The target is a bacterial dioxygenase.

Target sequence: MEDQVEALYRDGYVYLPGVLNRDQLGELRGRMDALTAIPESFDTHTDPAEHGYLNKSINNVFNRHEYFLRFLDHPGVIEIEEAVHGEDCHCIGMTSWMTGPSRPDQTLHSDWLALSLPEDILADPRVRLPIFITTAHFYLDDLTEELGPTHFVPGSHLSGRRPDGETTWKGESEKAIMCQAGDVVIFRCEVWHRGTANTSSQTRYLLQVHYAMRMITQKYPPYLNRFQFDPDILDKATERQLRLMGNHRPSNYD

Starting binder: MDFDLEEMFKDKSYEKLMEYYEIIKELYDNGDYKNAFLLSQLVVVVLFNQIDDDNEKKKELYRLMSKTMRRIQEMMYENGIDPFGDDDE

Computed backbone of the complex, before any changes:
């Protein structure tokens, strides 16, 4: 585990092989297939004939079916997330993604720029930077080159900015992560990354779980006061899963 | 607003960090949520680099900063400001 945490500080991402087994993959795929887009939650479900490719993204799936609760604190992932963010960390989103053939390349990007600090601070070896936000990507498919592997630029989380036409950071170019079905990549929100084109005949399945330190606000679509937890699902959550959904102990300072 | 990081890492006393906390509150009360959020992040970075088992006042300040950061973010969202967005709005 110390090596995985070190990789997050050094590279901005870490590869975890074999997190899900075959049975878990089959169940998860079936549950993702059964999800329906709800416009109020900013979900997407395109018609490939009109859009050019399938894009089905379903937000906050821990609140759509109790099966997804297990991905809030999945073994092998939650230990790293708690080591990185603290034992009071929480989930800030969980999205089911299905992207079909003909989905184009993304450009390099950062998901969030949590620390917009001057480069001399970010590069100072005496400064240990907190990792405010991470994403865990659960890959359900073997990522051949045709299926659209994710690329990361090692160390780019230390840039303090989003990419602006750069293709490298301090001599490091994009690295393709060729995950097998059941593998996970955890990455910090600042790292430069992109999905690549799906030139295959298959749909790519991806479950994203976003985690953050306690001080990062949970903002679930639909935003503001319109998001509501399903009480029947809450009744099935463990105490840790409830905390990850926002049921934290009160602060000493109110 | 310019913050002197070298000074912030040089004088890590509880008293100095509380001075920054008071500045954060003033920025927040004046509606300057972006600078309040930026300074709170800097204070968290300083505290993160010096938390140890025998300094309960700093641990309590870290928890207070956690609550403060959340409150600032909530206010930013209420005002249509993305806490993690760029200044180019």
């Amino acid at each position: 585990m110390e090596d995985q945490v070190e990789a997050l500080y050094r590279d901005g991402y870490v590869y975890l092989p074999g997190v899900l087994n075959r049975d878990q993959l089959g169940e998860l795929r079936g549950r993702m297939d059964a999800l329906t887009a709800i416009p109020e939650s900013f979900d997407t479900h395109t018609d490939p004939a009109e859009h050019g490719y399938l894009n089905k993204s379903i937000n906050n799936v821990f609140n759509r079916h109790e099966y997804f609760l297990r991905f809030l604190d999945h073994p092998g992932v939650i230990e790293i997330e708690e080591a990185v963010h603290g034992e009071d960390c929480h989930c800030i989103g969980m999205t089911s993604w299905m992207t079909g053939p003909s989905r184009p390349d993304q450009t390099l990007h950062s998901d969030w720029l949590a620390l917009s600090l001057p480069e001399d601070i970010l590069a100072d070896p005496r400064v240990r930077l907190p990792i405010f936000i991470t994403t865990a990507h659960f890959y359900l498919d073997d990522l051949t080159e045709e299926l659209g592997p994710t690329h990361f630029v090692p160390g780019s989380h230390l840039s303090g900015r989003r990419p602006d036409g750069e293709t490298t950071w301090k001599g490091e170019s994009e690295k393709a992560i060729m995950c097998q079905a059941g593998d996970v990549v955890i990455f910090r929100c600042e790292v430069w990354h992109r999905g690549t084109a799906n030139t295959s005949s298959q749909t790519r399945y991806l479950l994203q779980v976003h985690y953050a330190m306690r001080m990062i606000t949970q903002k679930y679509p639909p935003y503001l006061n319109r998001f509501q937890f399903d009480p029947d699902i809450l009744d099935k959550a463990t105490e840790r899963q409830l905390r990850l959904m926002g049921n934290h102990r009160p602060s000493n300072y109110d | 607003m310019d913050f002197d990081l070298e000074e912030m890492f040089k004088d890590k006393s509880y008293e100095k960090l509380m001075e920054y906390y008071e500045i954060i509150k003033e920025l927040y009360d004046n509606g300057d949520y972006k600078n309040a959020f930026l300074l709170s992040q800097l204070v968290v970075v300083v505290l993160f680099n010096q938390i140890d088992d025998d300094n309960e006042k700093k641990k309590e300040l870290y928890r207070l900063m956690s609550k403060t950061m959340r409150r600032i973010q909530e206010m930013m969202y209420e005002n249509g400001i993305d806490p993690f967005g760029d200044d180019d709005e």

All structures, and all verdicts on whether an edit strengthened, weakened or preserved binding, were computed rather than measured.

## Variant 1: F9I

Phe9, in the binder's first helix, rested against the target's Val127. Replacing it with isoleucine brought a large predicted loss, and the starting sequence remained the parent. The variant could not be placed on the target with confidence. A shorter, branched side chain may have been unable to fill the space of the aromatic ring.

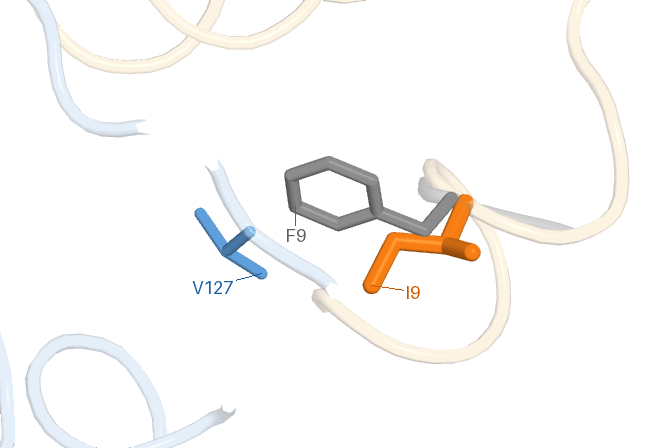
F9I beside the target's Val127, with the variant laid onto the parent's pose (old side chain gray, new one orange, target residues blue). Here and below, any dashes link polar atoms that lie close in one sampled model; the discussion ignores those that don't recur across predictions.

## Variant 2: F48Y

Phe48, in binder helix 3, lay along the target's loop residues Arg128, Leu129 and Pro130. With tyrosine there, predicted binding was essentially unchanged, and the edit was not kept. The ring held those contacts, reached the target's Met213 and hydrogen-bonded to the target's Tyr9. Burying a hydroxyl may have cost about as much as the bond returned.

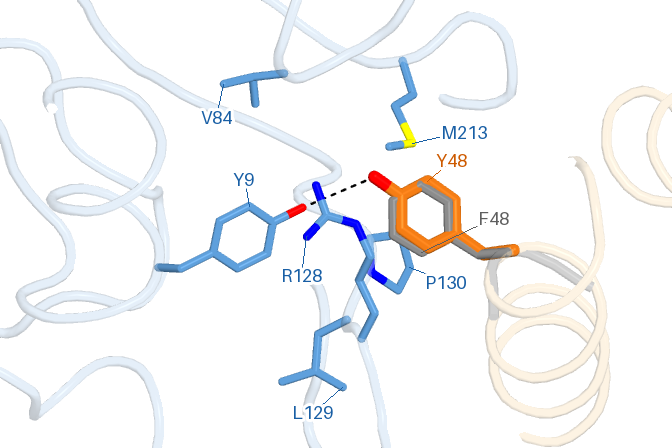
F48Y with the target's Tyr9, Arg128, Leu129, Pro130 and Met213.

## Variant 3: L64Y/S66A

In binder helix 4, Leu64 touched the target's Tyr253 and Ser66 its Met215. The pair made no appreciable difference to the prediction and was set aside. Ala66 still met Met215, Tyr64 found no stable partner, and the binder's Asp86 lost its salt bridge to the target's Arg162. Neither that bridge nor the leucine contact seemed essential.

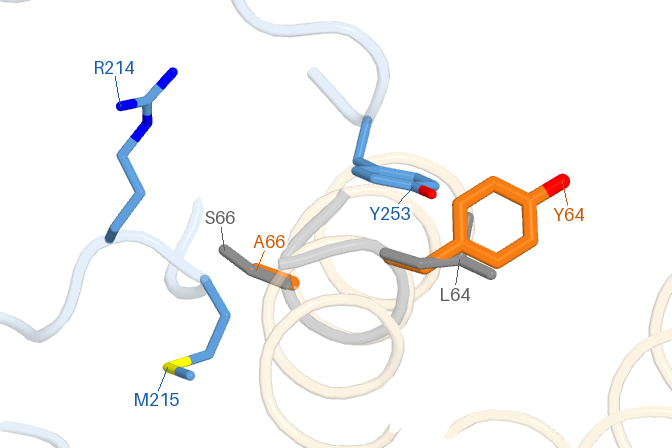
L64Y/S66A near the target's Arg214, Met215 and Tyr253.

## Variant 4: Y77F/D86F

Tyr77 in helix 4 had no consistent target contact, while Asp86 in the binder's tail paired with the target's Arg162. Changing both to phenylalanine left predicted binding level, so the parent sequence stood. The binder shifted, and Phe77 settled against the target's Thr217, Tyr220, Pro221 and Leu224, while Phe86 made no lasting contact. New packing may have offset the lost salt bridge, but the edits were not tested separately.

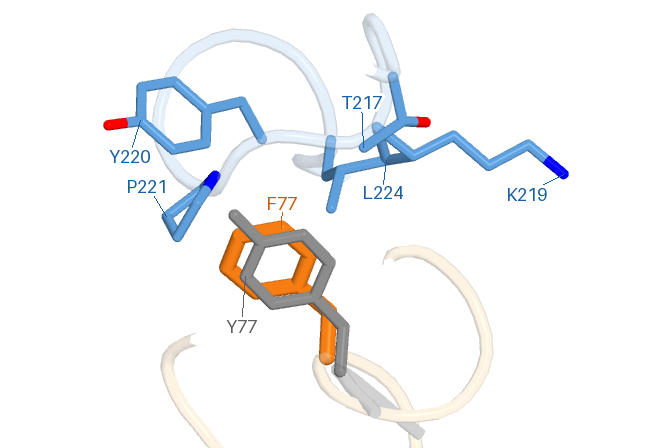
Y77F with the target's Thr217, Tyr220, Pro221 and Leu224.

## Variant 5: Y77H

The binder's Tyr77, with no regular partner on the target, was next changed to histidine. The predicted loss was large, and the edit was discarded. No reliable pose emerged, which the old contacts did not explain. Since phenylalanine had been tolerated alongside D86F, the position may need a ring larger and more hydrophobic than histidine's.

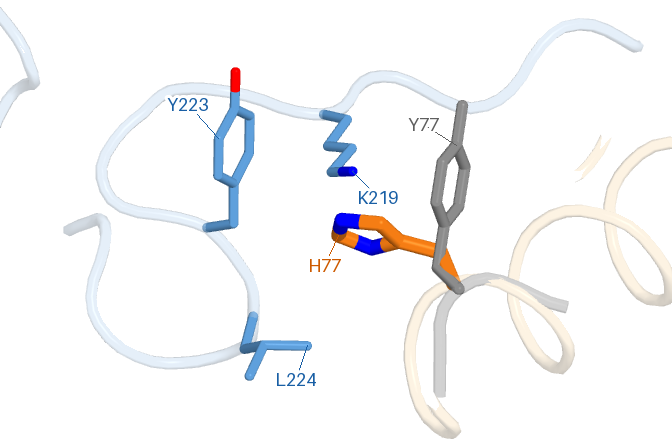
Y77H near the target's Lys219, Tyr223 and Leu224, with the variant laid onto the parent's pose.

## Variant 6: N49A/N79Y

Asn49 in binder helix 3 touched the target's Val127 and Arg128 and hydrogen-bonded to the Arg128 backbone; Asn79 in helix 4 had no persistent contact. Together the edits gave a predicted loss and were dropped. Ala49 only grazed the target's loop from Arg126 to Arg128, and Tyr79 stayed unengaged. New contacts elsewhere, including a salt bridge from the binder's Glu6 to the target's Arg126, did not compensate. Losing Asn49's hydrogen bond and packing was the likelier cause, though N79Y could have contributed.

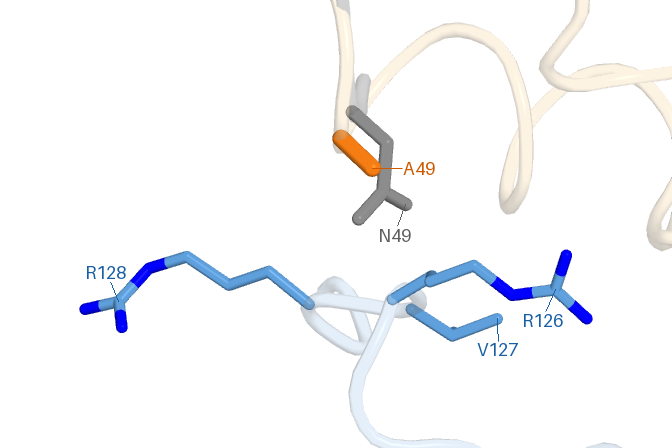
N49A beside the target's Arg126, Val127 and Arg128.

## Variant 7: M69Q

Met69 in binder helix 4 sat against the target's Phe132 and Met215. Glutamine produced neither a predicted gain nor a loss and was not adopted. The binder took a different pose, with Gln69 against the target's Thr217, so the tie was poor evidence that a polar residue suited the original hydrophobic site.

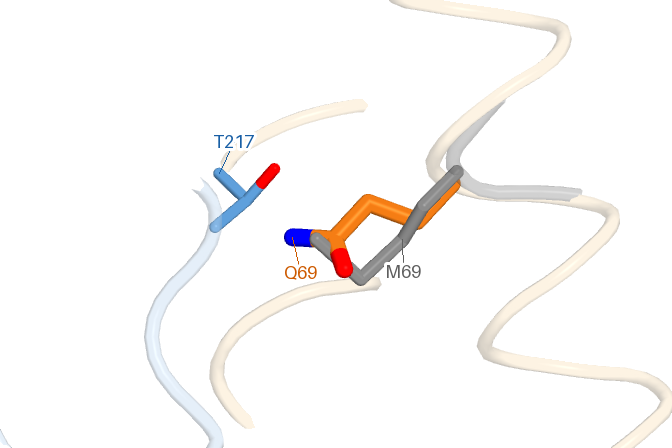
M69Q by the target's Thr217, with the parent binder laid onto the new pose.

## Variant 8: L5F/F9Y

In binder helix 1, Leu5 touched the target's Ile121 and Phe9 its Val127. This pair yielded a predicted gain and became the parent sequence. Phe5 spanned the target's Leu117 and Ile121, and Tyr9 kept Val127 while hydrogen-bonding to the target's Arg126 backbone. In helix 3, the binder's Val45 also reached the target's Leu115, and Phe48 its Met213. Fuller coverage of the hydrophobic patch plausibly helped, although neither edit was tried alone.

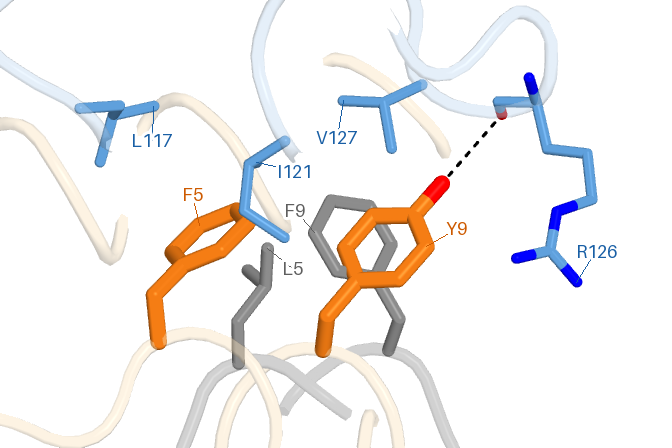
L5F/F9Y with the target's Leu117, Ile121, Arg126 and Val127.

## Variant 9: Y9F/E89Q

The binder's Tyr9 engaged the target's Val127 and Arg126 backbone, while its terminal Glu89 had no stable contact. Predicted binding held steady with both edits, and neither was retained. Phe9 kept Val127 without the hydrogen bond, and the tail met the target, Gln89 at Trp112 and Asp87 at Asp111. The ring at position 9 probably mattered more than its hydroxyl, unless the tail contacts masked a loss.

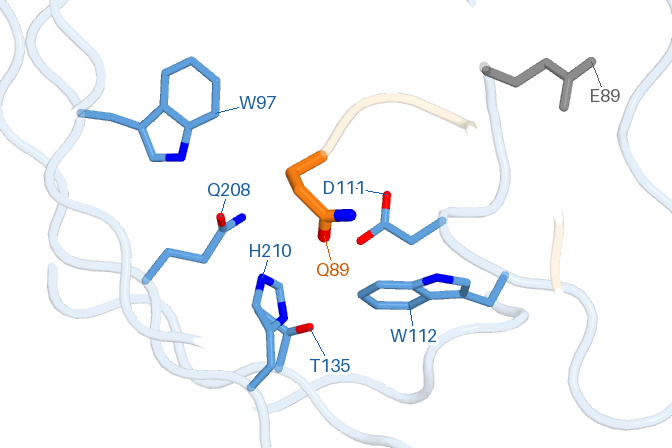
E89Q near the target's Trp97, Asp111 and Trp112, with the parent binder laid onto the new pose.

## Variant 10: V45Y

Val45 in binder helix 3 nestled against the target's Leu115 and Pro130. A large predicted loss followed its change to tyrosine, and the parent sequence was kept. Tyr45 additionally touched the target's Leu117, Val127 and Leu129, but the binder moved, separating its Phe5 from Ile121 and its Phe48 from Leu129. The ring was probably too bulky, gaining contacts at its neighbors' expense.

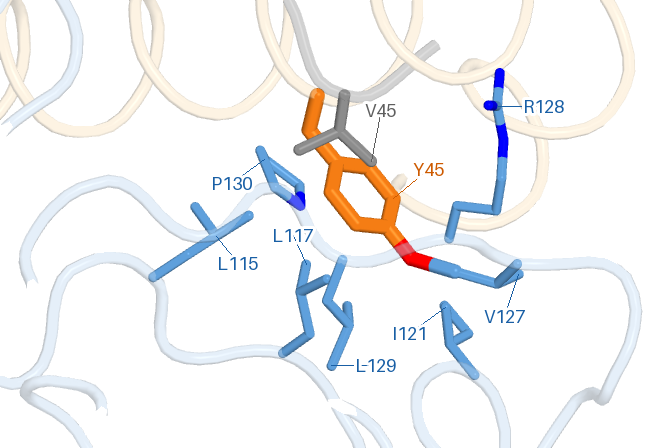
V45Y among the target's Leu115, Leu117, Val127, Leu129 and Pro130.

## Variant 11: Q41K

Gln41 in binder helix 3 hydrogen-bonded to the backbone of the target's Ala114. Lysine gave a predicted gain and joined L5F/F9Y in the parent sequence. Lys41 preserved the bond and added packing on the target's Leu115, although the binder's Phe48 slipped off Leu129. Lysine likely suited the site because its aliphatic stem could cover the leucine while its amine reached a backbone carbonyl.

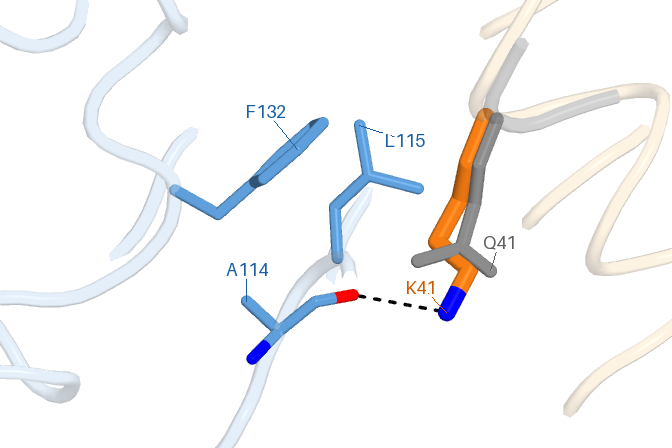
Q41K with the target's Ala114, Leu115 and Phe132.

## Variant 12: F84D

Phe84, in the binder's tail, lay against the target's Trp112, Ala114 and Ile216. Aspartate caused a large predicted loss and was rejected. The binder adopted another pose, with Asp84 by the target's Pro75. A small, charged side chain presumably could not replace the ring in that hydrophobic cluster.

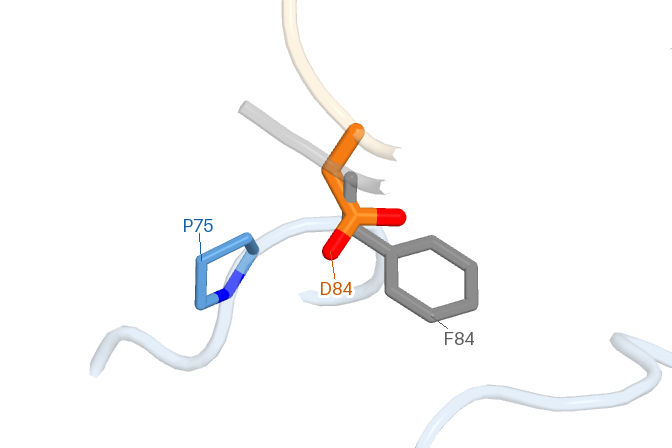
F84D by the target's Pro75, with the parent binder laid onto the new pose.

## Variant 13: R63T

Arg63 in binder helix 4 had no dependable contact in the parent sequence. The prediction for threonine was comparable, so arginine stayed. Thr63 touched the target's Tyr253, and the binder's Lys67 hydrogen-bonded to that residue's backbone. Such contacts at the target's potentially mobile C-terminus seemed to add little.

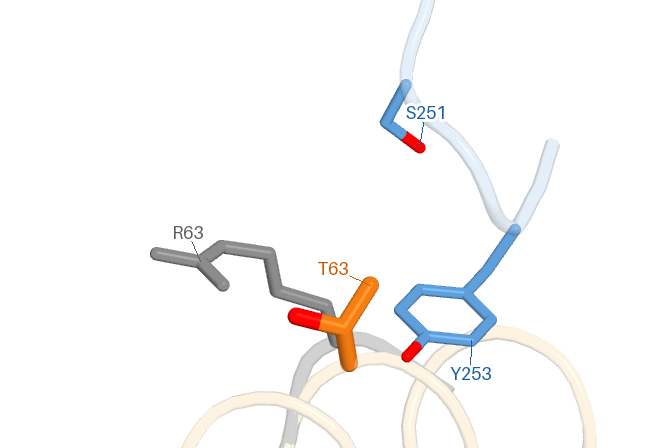
R63T near the target's Ser251 and Tyr253.

## Variant 14: R70Q

Arg70 in binder helix 4 leaned on the target's Arg214 and Met215, bringing two positive charges close together. Glutamine left predicted binding much as it was and was not carried forward. Gln70 kept Met215 and hydrogen-bonded to the target's Thr217 and the backbones of Arg214 and Ile216. The binder's Phe37 and Lys41 gained packing, but its Leu42 lost the target's Leu117 and its Phe84 lost Ala114, perhaps canceling the benefits.

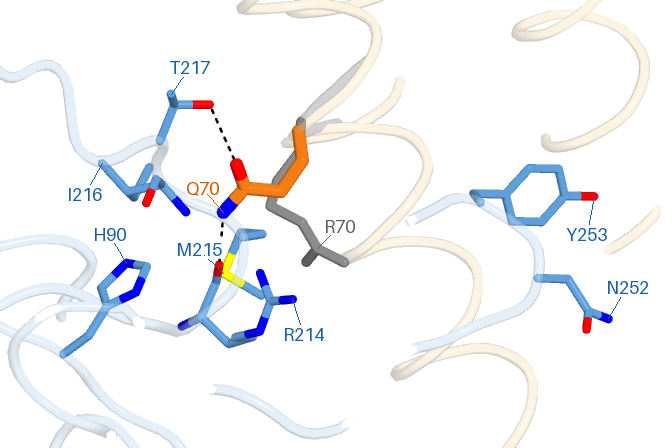
R70Q with the target's Arg214, Met215, Ile216 and Thr217.

## The best design and what the predictions favored

The best design was variant 11, carrying L5F/F9Y/Q41K, with a large predicted gain over the start and a confidently modelled interface.

Final sequence: MDFDFEEMYKDKSYEKLMEYYEIIKELYDNGDYKNAFLLSKLVVVVLFNQIDDDNEKKKELYRLMSKTMRRIQEMMYENGIDPFGDDDE

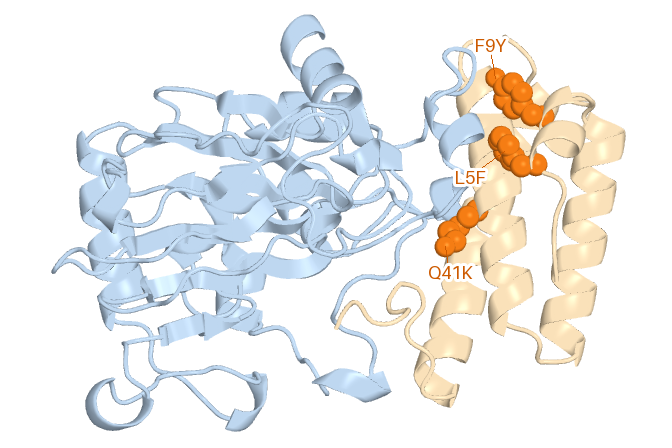
The final complex, with the target pale blue, the binder pale orange and side chains that differ from the start as orange spheres.

The predictions favored hydrophobic coverage of the target's loops, combined with hydrogen bonds to their backbone. On the binder, that meant aromatic rings at position 5 by the target's Ile121, at 9 by Val127, at 48 by Arg128 and Pro130, and at 84 by Trp112 and Ile216. Tyrosine or phenylalanine appeared acceptable at 9, 48 and 77. Position 45 favored a compact valine against the target's Leu115 and Pro130, position 41 a lysine reaching the Ala114 backbone, and position 49 probably an asparagine for the Arg128 backbone. The binder's Leu42, Val44 and Gln73 also held contacts but were never varied.

Binder positions 63, 64, 66, 70, 86 and 89 tolerated the edits tried without predicted benefit, so added contacts alone were a poor guide. The predictions argued most strongly against isoleucine at 9, a bulky ring at 45, histidine at 77 and aspartate at 84.